# Fitting a minibinder to the strands of RimM

A methionine lies within reach on a strand of RimM, a ribosome maturation factor from Gammaproteobacteria. Its flexible, sulfur-containing side chain belongs to a nonpolar patch bordered by arginines, and this surface was the site for a 63-residue minibinder. The structures and the changes in binding described here all came from computation, not from experiment.

Target sequence: MGRLGAARGLKGWLRVKSFADPPEQLENYRTWNLLVNDQCREMTLRRFRTTPRGLECLLDGVETRDAAEALRGAEIRVNRADLPPAGENEWYWADLEGLDVLNLEGRLLGRVHGLMATGANDVLIVQGERRRLIPFVQGSRVREIDLQARQLIVDWDPAD

Starting binder sequence: RRNFSPEEVAELFEEELQRPTIDRLLLNAMLAFLQEMLPDIEDPALRRRYENAMRRIRARLAQ

A model of the two together, with the target as the first chain:
Amino acid sequence: MGRLGAARGLKGWLRVKSFADPPEQLENYRTWNLLVNDQCREMTLRRFRTTPRGLECLLDGVETRDAAEALRGAEIRVNRADLPPAGENEWYWADLEGLDVLNLEGRLLGRVHGLMATGANDVLIVQGERRRLIPFVQGSRVREIDLQARQLIVDWDPAD
Amino acid sequence: RRNFSPEEVAELFEEELQRPTIDRLLLNAMLAFLQEMLPDIEDPALRRRYENAMRRIRARLAQ
């Protein structure tokens, strides 16, 4: 998920190269497994910040420049199971795949097969009796995302 | 997670464009996607399909 860079300042901050998508998602993992010279070390993320020069982190127990430099170049590994639940109006793409898609009248249109990113709004690909392309616009075409019931509710005519 | 190949995109959008009416937000999203992908299409036949779909979308948006 990333790599630690050079120490920043005197209080243990480190530059972070994030391979997450989006890059800031790495902040959501509270436990980082650092691979240093083929040895794994578990560390807790204490703080994470975005600066004009990039991402920086502070790890629990790393309080000096010298301690931070000892971790320079470490590979950051995380467990997806450690990702905290999304907020009330947030979702991860992985959580949407396979959800039942119903219209406002309760009619099943199909299941989520994909989400196509565009320069405008995203497009939900729903596979049922036929494929449907539905604009993924929350508050408009997408009215409710219920991950517990595994359902998406859309304002969409079945004939469309 | 599923990545759609350029040919699969053409099929999806061509099928949608056979419908008599199409949601305006969908038309805008389809056009934006095709515009972004077009420079990367090397196959001349597939490029023509993309350009044709774009023209059809623009015509619908003008209505």
């Amino acid at each position: 998920m990333g790599r630690l860079g050079a120490a920043r300042g005197l209080k243990g901050w480190l530059r972070v190269k994030s391979f997450a998508d989006p890059p800031e998602q790495l902040e959501n993992y509270r436990t980082w497994n650092l691979l240093v010279n083929d040895q794994c070390r578990e560390m807790t993320l204490r703080r994470f910040r975005t600066t004009p020069r990039g991402l920086e982190c502070l790890l629990d127990g790393v309080e000096t420049r010298d301690a931070a430099e000892a971790l320079r170049g470490a590979e950051i590994r995380v467990n997806r199971a450690d990702l905290p639940p999304a907020g009330e109006n947030e979702w991860y793409w992985a959580d949407l795949e396979g959800l039942d898609v119903l219209n406002l009248e309760g009619r099943l249109l199909g299941r989520v097969h994909g989400l196509m990113a565009t320069g405008a709004n995203d497009v939900l690909i729903v596979q049922g009796e036929r494929r449907r392309l539905i604009p993924f616009v929350q508050g408009s075409r997408v009215r409710e995302i219920d991950l517990q019931a595994r359902q998406l509710i859309v304002d969409w005519d079945p004939a469309d | 997670r599923r990545n759609f190949s350029p040919e699969e995109v053409a099929e999806l959008f061509e099928e949608e464009l056979q419908r008599p009416t199409i949601d305006r937000l969908l038309l805008n999203a389809m056009l934006a996607f095709l515009q972004e992908m077009l420079p990367d299409i090397e196959d001349p036949a597939l490029r023509r399909r993309y350009e044709n779909a774009m023209r059809r979308i623009r015509a619908r948006l003008a209505q």

In the starting model, that methionine, Met116 of the target, lay against binder Phe4, in the N-terminal loop, and Phe13, in the first helix. Arg19 and Asp23, in the loop between the binder's helices, made polar contacts, while the second helix rested on target Val123, Leu133 and Pro135. Each trial mutated the parent, meaning the best binder up to that point, and was judged against it.

## 1. Leu12Ile

Leu12Ile, in the first helix, was predicted to bind better and became the parent. Leucine had touched only target Arg131, whereas isoleucine also reached Met116 and Leu133. The binder shifted, bringing its Val9 onto Met116 and its Phe4 onto target Gly114. Branching closer to the backbone probably suited the shape of the nonpolar patch.

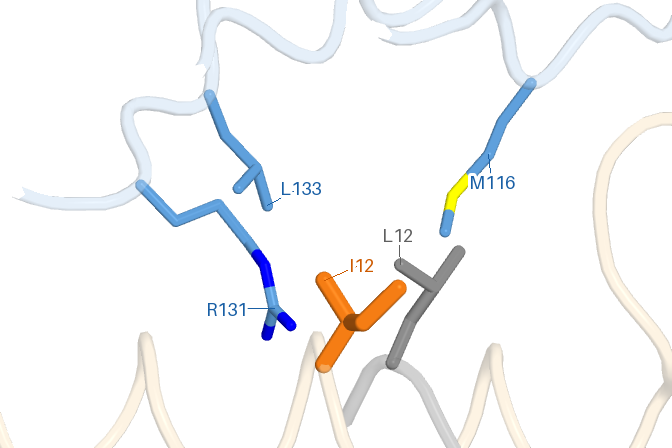
Leu12Ile, with the old side chain gray, the new one orange, and target Met116, Arg131 and Leu133 blue. Here and below, any dashes link polar atoms that lie close in one sampled model; a bond that most other predictions lack is treated as absent in the text.

## 2. Phe13Trp

With Phe13Trp, the modelled interaction got weaker. Phenylalanine had spanned target Met116 and Leu133, but tryptophan kept only Leu133, and binder Val9 also left Met116. The larger ring apparently hindered the seating of the first helix.

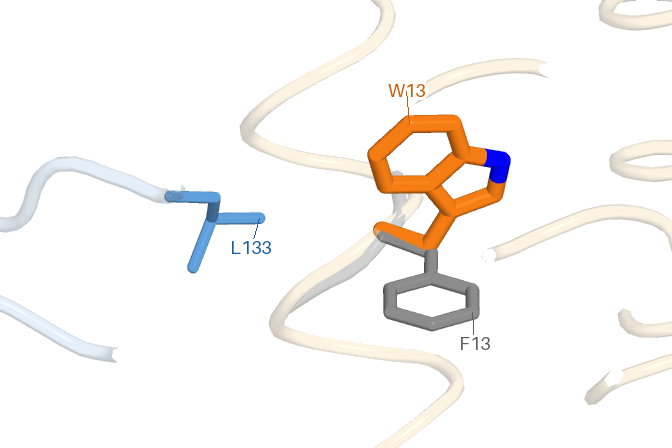
Phe13Trp beside target Leu133, with the old binder laid onto the new pose.

## 3. Ile12Glu

Ile12Glu was predicted to bind far worse. In a shifted pose, glutamate formed a salt bridge with target Arg131 and still touched Met116, but lost Leu133. The new ion pair probably could not repay the cost of drawing a carboxylate out of water and against nonpolar side chains.

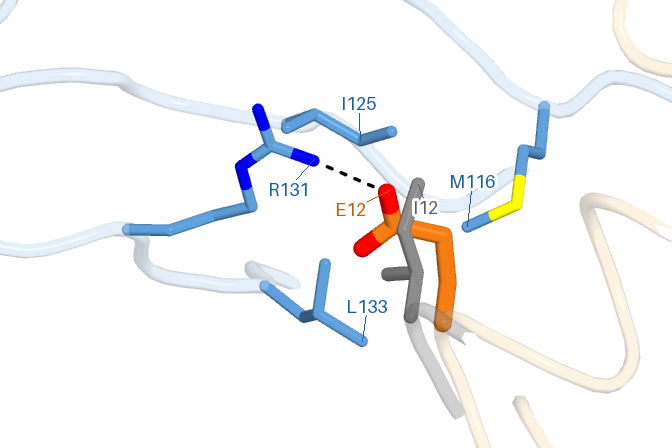
Ile12Glu with target Met116, Ile125, Arg131 and Leu133.

## 4. Phe13Val

Phe13Val left predicted binding about the same, and the parent was kept. Valine made no lasting contact in place of the ring's packing against target Met116 and Leu133. Elsewhere, binder Arg1 gained a main-chain hydrogen bond with target Leu115, which may have offset the loss. This position tolerated the smaller residue more readily than the larger one.

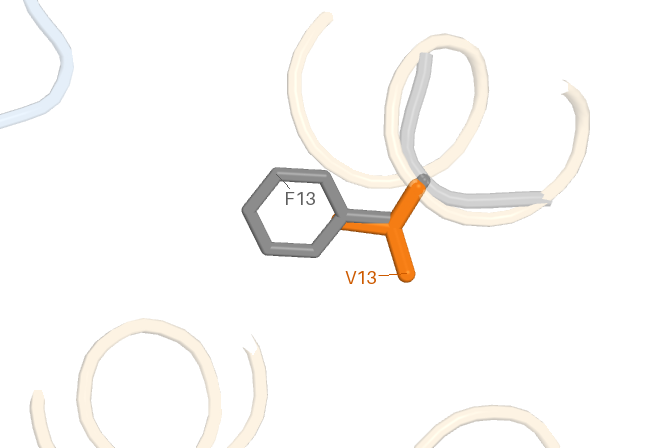
Phe13Val, with the old binder laid onto the new pose and no target residue near enough to draw.

## 5. Leu25Trp

Leu25Trp, in the second helix, weakened the modelled interaction. Leucine had rested against target Pro135 and Arg141, while tryptophan held only the arginine. Although binder Phe4 picked up target Leu115, the broad, rigid indole seemed a poorer match for the surface around the proline.

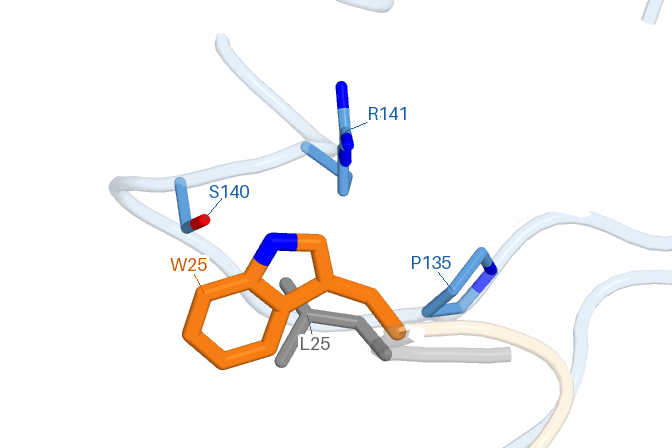
Leu25Trp with target Pro135, Ser140 and Arg141.

## 6. Glu36Phe

Farther along the second helix, Glu36Phe was predicted to bind much worse. Both side chains touched target Thr118, so the ring found no new partner. The binder moved, separating its Val9 from target Met116 and its Ala32 from target Asn121. The penalty may have come from this wider displacement.

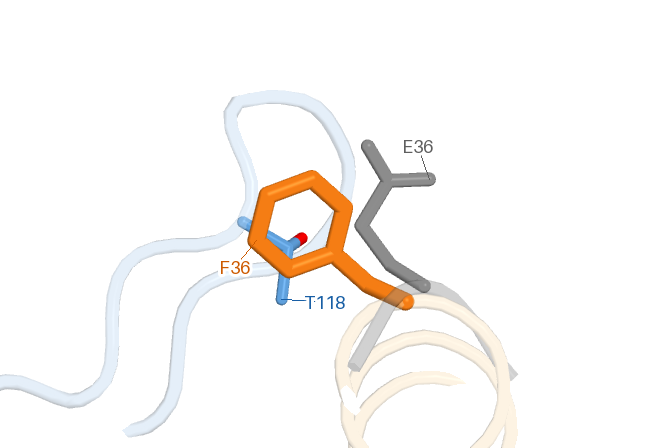
Glu36Phe beside target Thr118.

## 7. Asp23Met

The modelled interaction got weaker with Asp23Met, in the connecting loop. Methionine stayed against target Trp156 and reached Asp160, but could not replace the aspartate's salt bridge to target Arg141. Binder Leu26 also lost target Val123. The charge pair was probably worth more than the added packing.

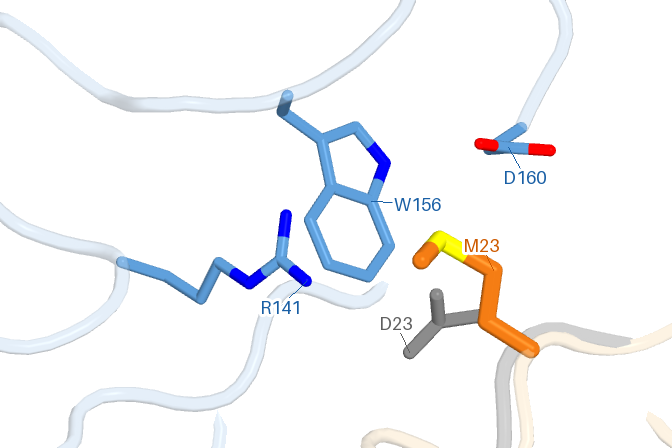
Asp23Met with target Arg141, Trp156 and Asp160, the old binder overlaid on the new pose.

## 8. Arg19Asn

Arg19Asn, in the same loop, made predicted binding far worse. Despite lying near the positive charge of target Arg130, the binder's arginine had hydrogen-bonded to the backbone of target Ala159. Asparagine found no stable partner, presumably because it was too short to cross the gap.

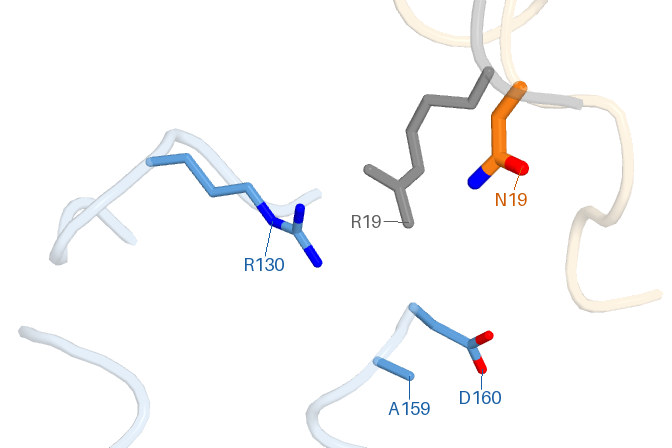
Arg19Asn with target Arg130, Ala159 and Asp160.

## 9. Leu26Lys

Leu26Lys greatly weakened the modelled interaction. From the second helix, leucine had covered target Val123, Leu133 and Pro135. Lysine lost Val123, although it added contact with target Trp156 and a hydrogen bond to the Leu133 backbone. Placing a charge in such nonpolar surroundings likely outweighed those gains.

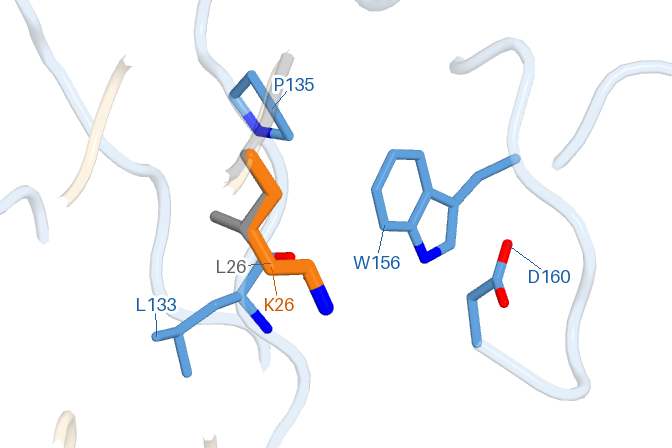
Leu26Lys with target Leu133, Pro135, Trp156 and Asp160, the old binder overlaid on the new pose.

## 10. Glu16Tyr

Glu16Tyr, in the first helix, was predicted to bind far worse. Tyrosine lay against target Leu133, as glutamate had. Elsewhere, binder Asp23 came close to the like charge of target Asp160, and Leu26 parted from target Val123. These indirect changes may have outweighed the new contacts, among them a hydrogen bond from binder Glu36 to target Thr118.

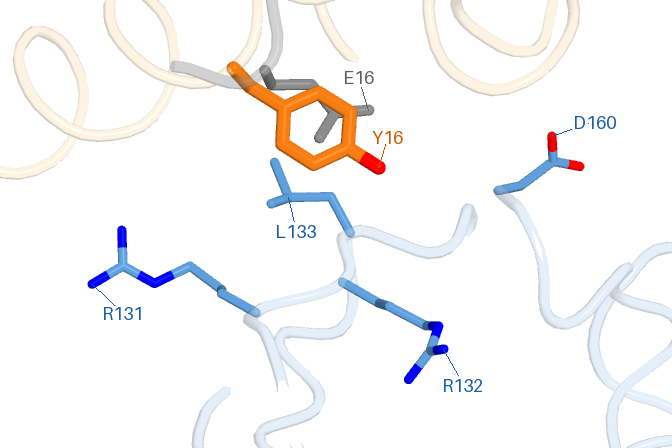
Glu16Tyr with target Arg131, Arg132, Leu133 and Asp160.

## 11. Leu26Asp

Predicted binding was much worse with Leu26Asp. The binder could not be placed reliably, so no new contacts could be assigned. A short, charged side chain would be expected to substitute poorly for leucine against target Val123, Leu133 and Pro135. Together with the lysine result, this suggested that the patch disfavored charge of either sign.

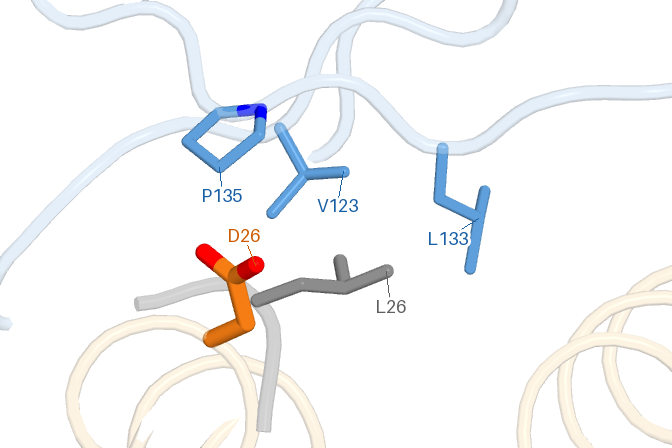
Leu26Asp with target Val123, Leu133 and Pro135.

## 12. Phe4Leu

Phe4Leu, in the N-terminal loop, gave a weaker modelled interaction. Leucine retained target Met116 and Ile125 but no longer reached His113 or Gly114. As the pose changed, binder Val9 and Ile12 both came off Met116. A broad aromatic face here may have helped hold the neighboring helix in place.

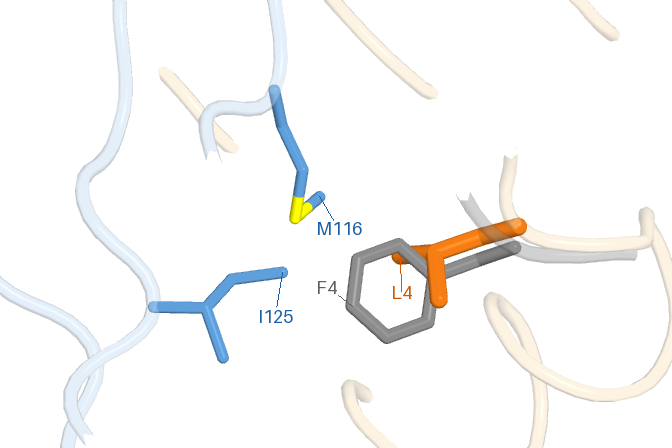
Phe4Leu with target Met116 and Ile125, the old binder overlaid on the new pose.

## 13. Phe4Tyr

Phe4Tyr was predicted to bind about as well as the parent and was not carried forward. Tyrosine preserved the packing against target Gly114, Met116 and Ile125, though not His113. Keeping the ring appeared sufficient, and the added hydroxyl made no hydrogen bond to the target.

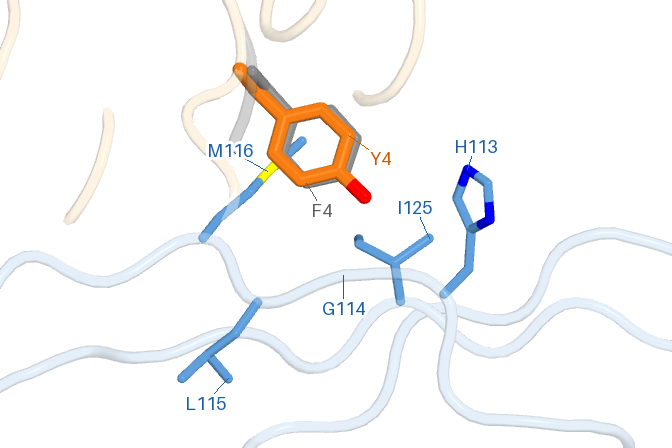
Phe4Tyr with target His113 through Met116 and Ile125, the old binder overlaid on the new pose.

## 14. Glu16Met

With Glu16Met, the modelled interaction became far weaker. Methionine still touched target Leu133, but the binder shifted. Its second helix gained contacts with target Gly119 and Pro52, while its Val9 and Ile12 left Met116 and its Phe4 left Gly114. As with tyrosine, the local contact did not explain the result. One possibility is that glutamate's charge suited the nearby target arginines.

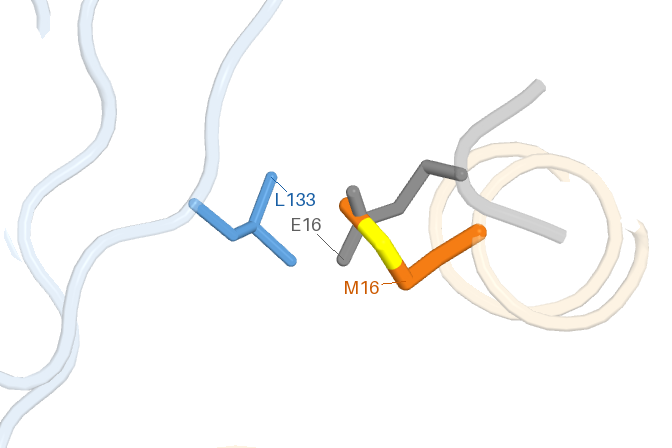
Glu16Met beside target Leu133.

## 15. Arg19Glu

Arg19Glu was predicted to bind worse. Reversing the charge removed the like-charge pairing with target Arg130, yet glutamate formed no persistent contact, and the hydrogen bond to target Ala159 disappeared. Loss of that bond plausibly hurt both this variant and the asparagine one, with the more compatible charge perhaps softening the penalty here.

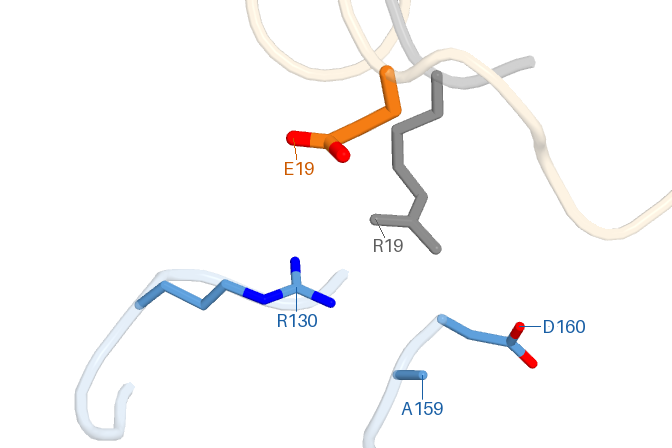
Arg19Glu with target Arg130, Ala159 and Asp160.

## 16. Phe4Trp

Phe4Trp made the modelled interaction stronger and was kept. Tryptophan gave up target His113 but still lay against Gly114, Met116 and Ile125, and it added a hydrogen bond to the Leu115 backbone. Binder Arg1 gained main-chain hydrogen bonds with target His113 and Leu115, while Arg2 settled against Leu115. The indole probably combined the aromatic surface that leucine lacked with a donor better placed than tyrosine's hydroxyl.

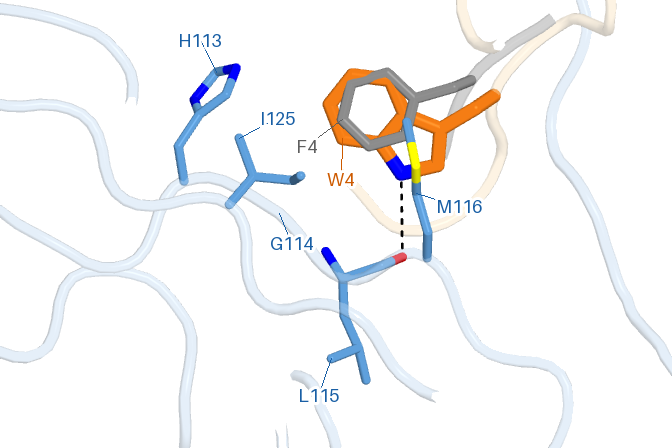
Phe4Trp with target His113 through Met116 and Ile125, the old binder overlaid on the new pose.

## What the target asks of a binder

The best design overall was Phe4Trp/Leu12Ile. It was predicted to bind far better than the starting binder, and its interface was modelled with confidence.

Final binder sequence: RRNWSPEEVAEIFEEELQRPTIDRLLLNAMLAFLQEMLPDIEDPALRRRYENAMRRIRARLAQ

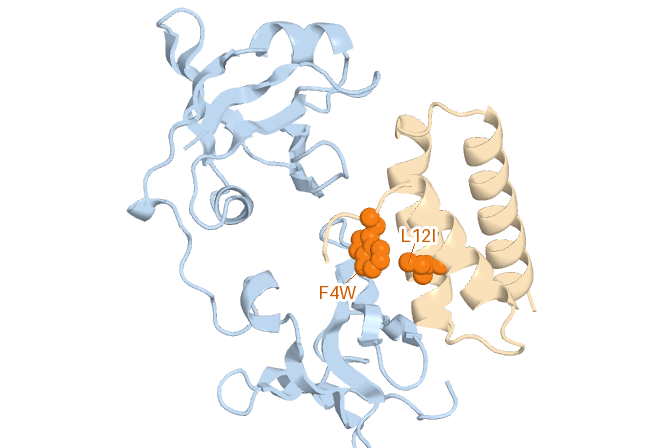
The final complex, with the target pale blue, the binder pale orange, and the Phe4Trp/Leu12Ile side chains as orange spheres.

The predictions favored well-fitted nonpolar side chains over the target's strands. Binder position 4 called for an aromatic ring, best of all tryptophan, which also bonded to the target backbone. Isoleucine at 12 spanned target Met116 and Leu133, and leucines at 25 and 26 covered the region around target Pro135. Position 13 accepted either phenylalanine or valine.

Around this core, the predictions favored keeping the binder's charged residues: Arg19 for the backbone of target Ala159, Asp23 for target Arg141, and Glu16 and Glu36 for reasons the contacts left unclear. They disfavored charge at 12 or 26, even when it brought a salt bridge or hydrogen bond, as well as tryptophan at 13 or 25 and large, less polar replacements for the acids at 16, 23 and 36.